The target is the phosphocarrier protein HPr from Alphaproteobacteria.

Target sequence: MSENATGSATILDPTGLHARPAVKLARLAKTFDCSVEVAASPEGAWINAKSTNSLMKMKARNGAAIFIRARGAGADSAVCELVALISSNFGDD

Starting minibinder sequence: MLKEIKEIFELFRNGEYEKAIKGAKRFLRKYRKQIDFYRKNEVSELEAFYAVQVYEAVMLVEDGEEEDFIEDFLDDISDSFLKELKEYENQ

All structures and binding changes here come from computational predictions, not measurements.

## Round 1: V43M

Consider V43M, which tends to leave predicted binding alone. Binder loop residue V43 only grazes target K59. M43 makes a backbone hydrogen bond to that lysine, and neighbouring binder S44 also bonds to it, but these additions bring no clear benefit. The starting design remains the incumbent, the best design so far.

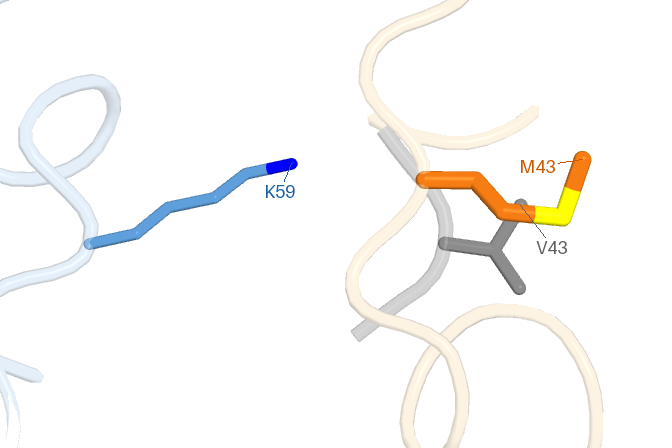
V43M beside target K59, with the old side chain in gray, the new one in orange and the target in blue. In every panel, a dashed line is a polar contact in that particular model; only those that persist from model to model count as bonds in the text.

## Round 2: Y50E

If Y50E is made, binding is predicted to be poorer. Y50, on binder helix 3, hydrogen-bonds to target N53, whereas glutamate finds no steady partner. Binder D76 also loses its bond to the N53 backbone, and its new salt bridge to target K30 apparently does not compensate. The swap is dropped.

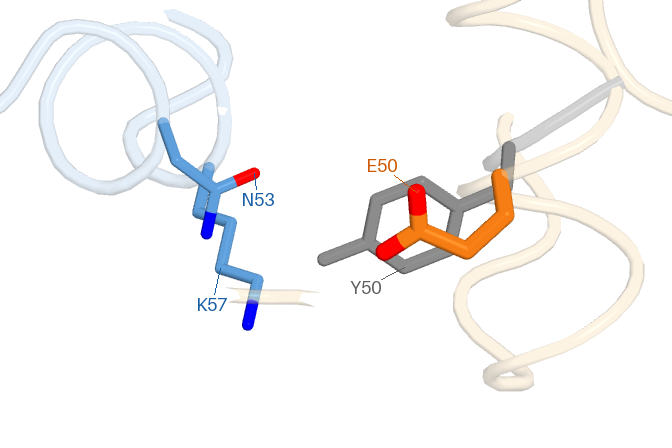
Y50E with target N53 and K57.

## Round 3: D63E+F69E

Following D63E+F69E, the modelled complex shows impaired binding. On binder helix 3, position 63 gives up its salt bridge to target R20. On helix 4, F69 lies against target R20, V23, K24 and R27; E69 forms salt bridges with K24 and R27 but loses R20. Either swap could be responsible, and neither is kept.

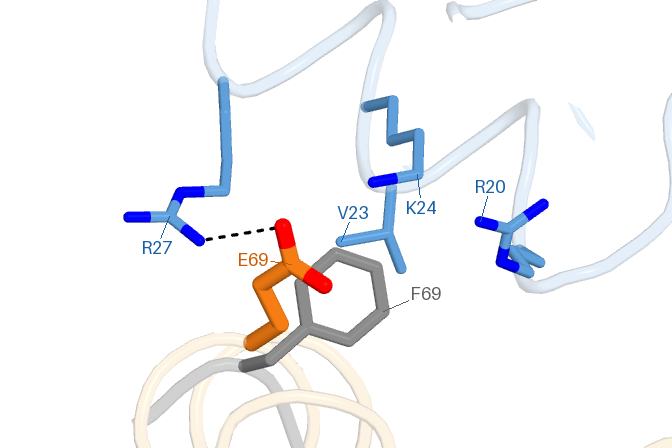
F69E with target R20, V23, K24 and R27.

## Round 4: F49I

The prediction for F49I is a probable loss in affinity. F49, on binder helix 3, rests against target M56 and K57, while isoleucine reaches only K57. Binder I77 also loses M56, although binder E56 gains it. The shorter, branched side chain may cover the methionine less well than a ring. The incumbent stays.

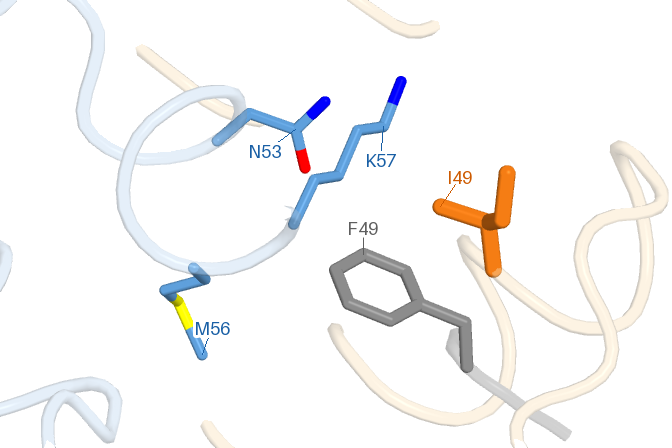
F49I with target N53, M56 and K57.

## Round 5: Y50L

The Y50L swap severely hurts predicted binding. Leucine lacks tyrosine's ring and hydroxyl, so its side chain cannot hydrogen-bond to target N53. The variant cannot be placed reliably on the target, leaving its contacts unknown, and is discarded. Together with Y50E, this suggests that neither an acid nor an aliphatic group replaces tyrosine here.

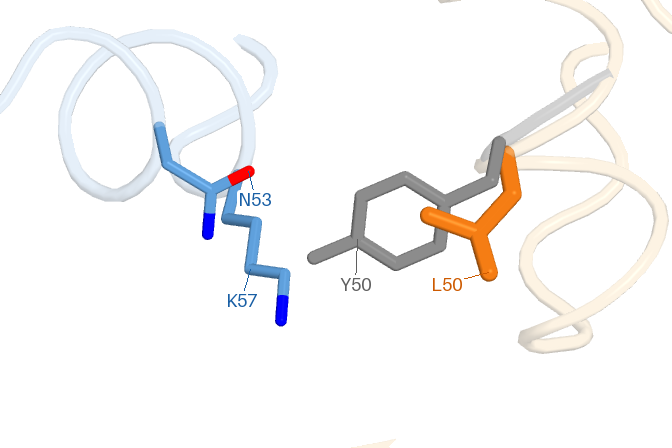
Y50L, laid onto the earlier design's pose, with target N53 and K57.

## Round 6: F69E

Consider F69E alone, which tends to worsen predicted binding. The ring's broad contact with target R20, V23, K24 and R27 shrinks to R27, with which E69 forms a salt bridge. Despite its positive charge, this patch seems to prefer a hydrophobic partner for the valine and the carbon stems of its basic residues. The incumbent is unchanged.

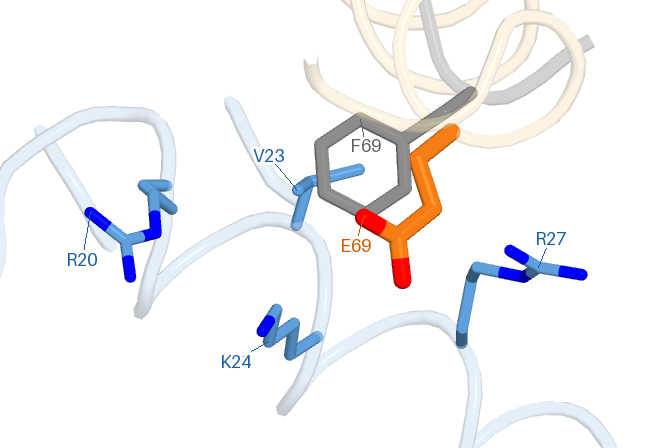
F69E with target R20, V23, K24 and R27.

## Round 7: F69L+I77V

If F69L+I77V is made, binding is expected to be better. On binder helix 4, L69 lets go of target R20 but keeps nonpolar contact with V23, K24 and R27. The smaller V77 only brushes target N53 and M56, where I77 sat closely. Binder D76 trades its bond to the target N53 backbone for a salt bridge to target K30. Neither swap can be credited alone, and the pair becomes the incumbent.

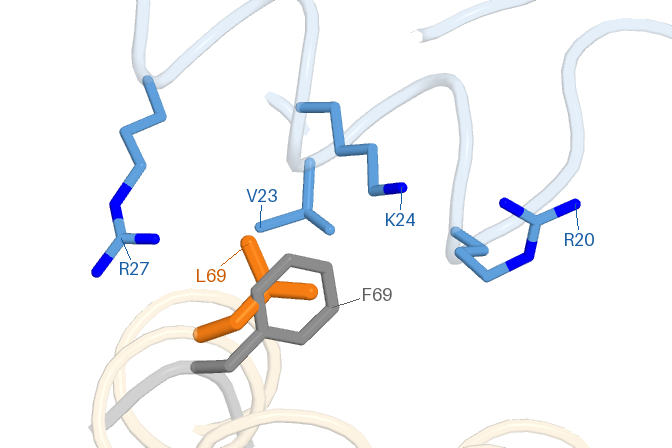
F69L with target R20, V23, K24 and R27.

## Round 8: E65Y

Following E65Y, the modelled complex shows greatly impaired binding. Binder E65, in the loop between helices 3 and 4, lies against target R20. Replacing an acid with a bulky neutral ring plausibly removes attraction to the arginine, though the variant has no reliable docked arrangement to confirm this. E65 is retained.

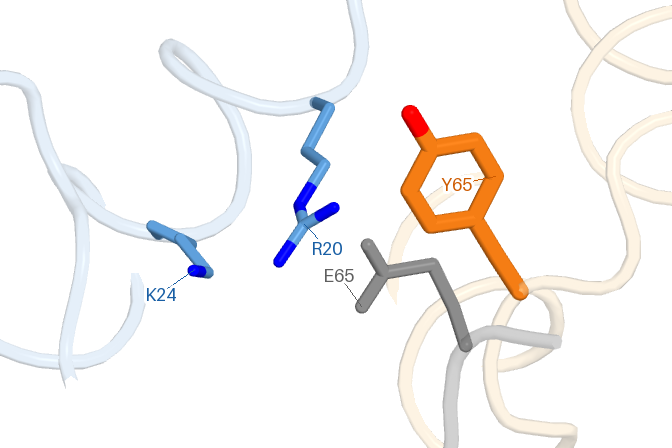
E65Y with target R20 and K24.

## Round 9: E42G+L69A

For E42G+L69A, the computed outcome is a probable loss in affinity. Glycine removes the binder loop's salt bridge to target R61 and its backbone hydrogen bond to target K59. Alanine at 69 still touches target R27 but falls short of V23 and K24. Binder E56 and D76 also lose hydrogen bonds to target H18 and T52, respectively. The cost cannot be divided between the swaps, and both are dropped.

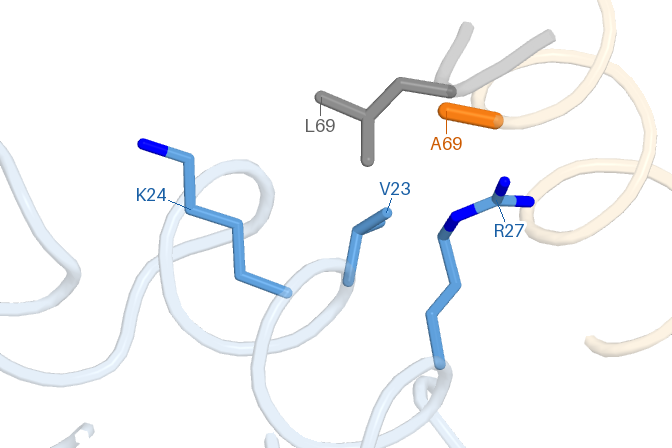
L69A with target V23, K24 and R27.

## Round 10: D68E

The D68E swap helps predicted binding. On binder helix 4, the aspartate's salt bridge to target R27 gives way to a backbone hydrogen bond with the same residue. Binder D72 settles against R27, while binder D76 loses its salt bridge to target K30. The longer acid may let this helix fit better around the arginine. D68E joins the incumbent.

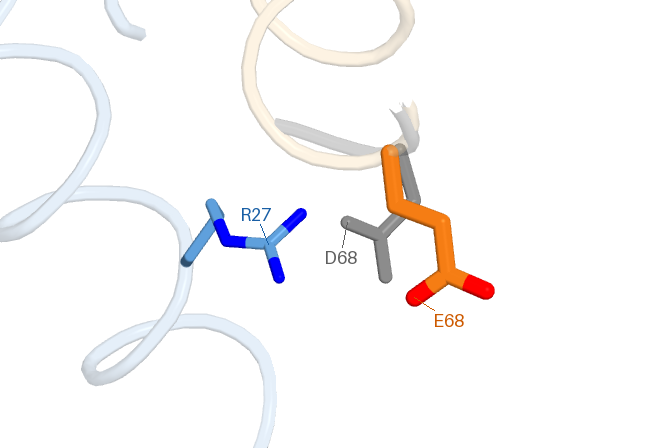
D68E with target R27.

## Round 11: L60V+L69A

If L60V+L69A is made, binding is predicted to be far poorer. L60, on binder helix 3, leans on target R20, whereas valine only skims target A19 and V23. A69 again loses target V23 and K24, and binder E65 separates from R20. Shrinking both leucines probably leaves this target helix poorly covered, although neither swap is tested alone. The incumbent stands.

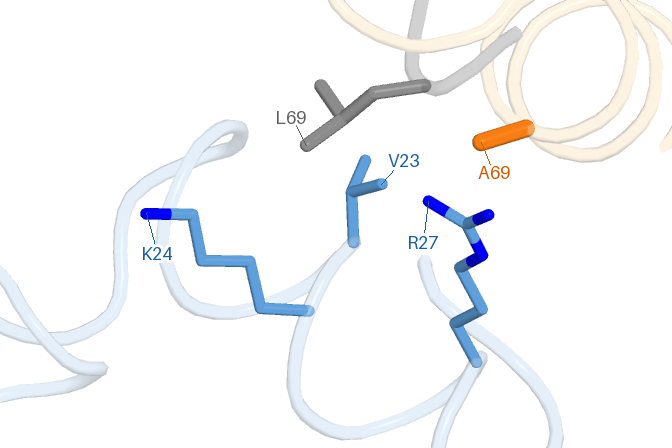
L69A with target V23, K24 and R27.

## Round 12: L46F+F49H

Following L46F+F49H, the modelled complex shows improved binding. On binder helix 3, H49 preserves the ring contact with target M56 and K57 and adds a hydrogen bond to target N53. Position 46 has no steady target contact before or after. Binder E56 shifts its hydrogen bond from target H18 to the A19 backbone. Histidine's polar ring offers a plausible explanation, but a contribution from F46 cannot be excluded. Both are carried forward.

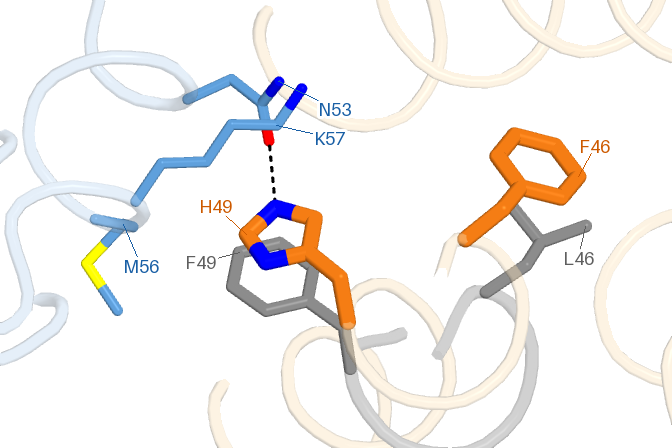
L46F+F49H with target N53, M56 and K57.

## Round 13: S80G

The prediction for S80G is probably no real difference in affinity. S80, on binder helix 4, sits against target N53, which glycine hardly reaches. This small contact appears to contribute little, and the incumbent keeps serine.

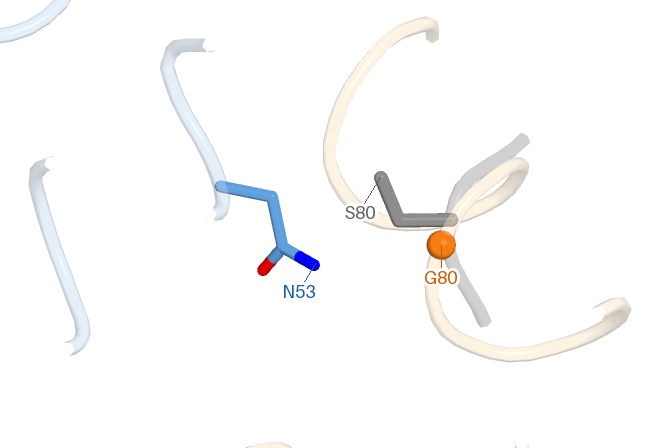
S80G with target N53.

## Round 14: E56L

The E56L swap sharply hurts predicted binding. E56, on binder helix 3, hydrogen-bonds to the backbone of target A19 and touches both A19 and target M56. A leucine side chain cannot accept that bond, which may explain why no dependable complex emerges. The swap is rejected.

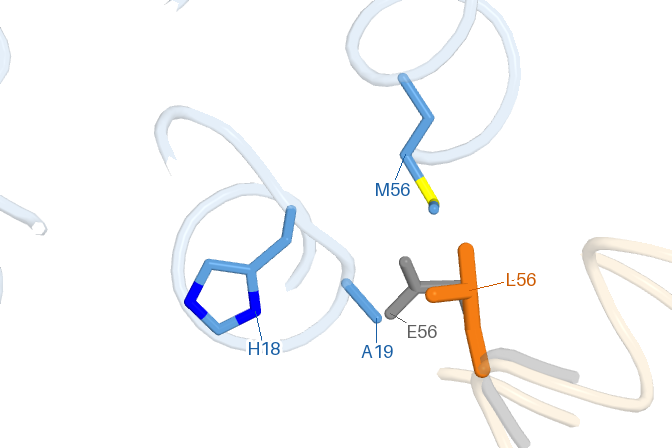
E56L with target H18, A19 and M56.

## Round 15: F12Y

Consider F12Y, which tends to improve predicted binding. The swap adds a hydroxyl on binder helix 1, where neither ring makes steady contact with the target. The contacts do not explain the gain. Y12 enters the incumbent.

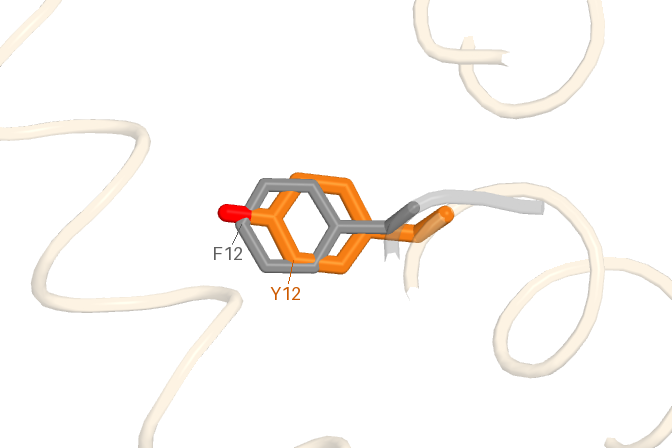
F12Y, with no target residue close enough to be drawn.

## Round 16: H49Y+Y50N

If H49Y+Y50N is made, binding is expected to be far poorer. Binder Y49 keeps the hydrogen bond to target N53 and the contact with K57, but loses target M56. Binder N50 makes no steady contact where tyrosine engaged N53, and binder E56 loses its bond to the target A19 backbone. The result fits the earlier losses at position 50, though H49Y may share responsibility. Neither swap is kept.

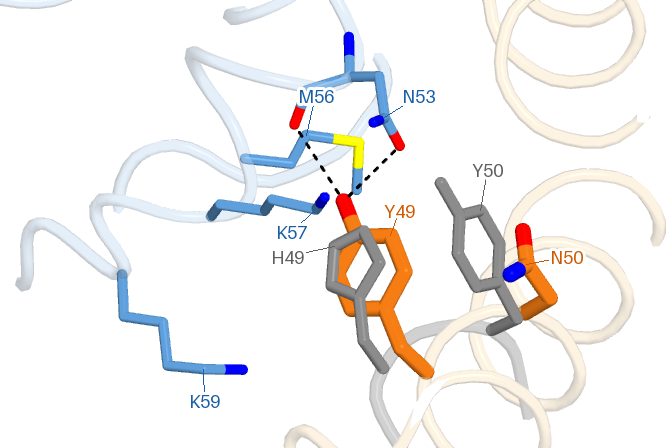
H49Y+Y50N with target N53, M56, K57 and K59.

## Final design and what the predictions favor

The best design carries F12Y+L46F+F49H+D68E+F69L+I77V. It is predicted to bind far better than the start, with a confidently modelled interface.

Final sequence: MLKEIKEIFELYRNGEYEKAIKGAKRFLRKYRKQIDFYRKNEVSEFEAHYAVQVYEAVMLVEDGEEEELIEDFLDDVSDSFLKELKEYENQ

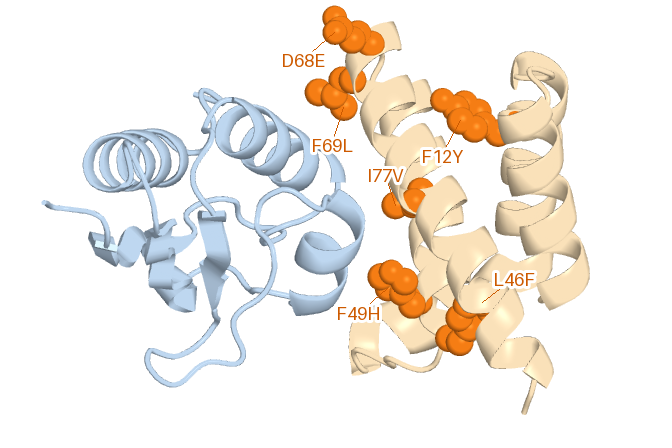
The final complex, with the target in pale blue, the binder in pale orange and side chains that differ from the start as orange spheres.

The predictions favor a binder whose helices 3 and 4 cover target A19, R20, V23 and M56 with substantial hydrophobic side chains, here L60, L69 and F73. Position 69 accommodates leucine or phenylalanine. Glutamate there is disfavored, as are both paired swaps containing alanine.

Around target N53, M56 and K57, rings that can hydrogen-bond are preferred: tyrosine at binder position 50 and, at 49, a histidine that still reaches the methionine. Every variant that replaces Y50, or loses the contact between position 49 and target M56, fares worse.

Binder acids surround this core. E42, E65, D72 and E84 pair with target R61, R20, R27 and K57, respectively, and glutamate is favored over aspartate at binder position 68. Binder E56 bonds to the target backbone at A19, and binder D76 does so at T52 and N53. The swaps tried at binder positions 43 and 80 matter little, but the predictions argue strongly against replacing E56 with leucine or E65 with tyrosine, or shrinking L60 and L69 together.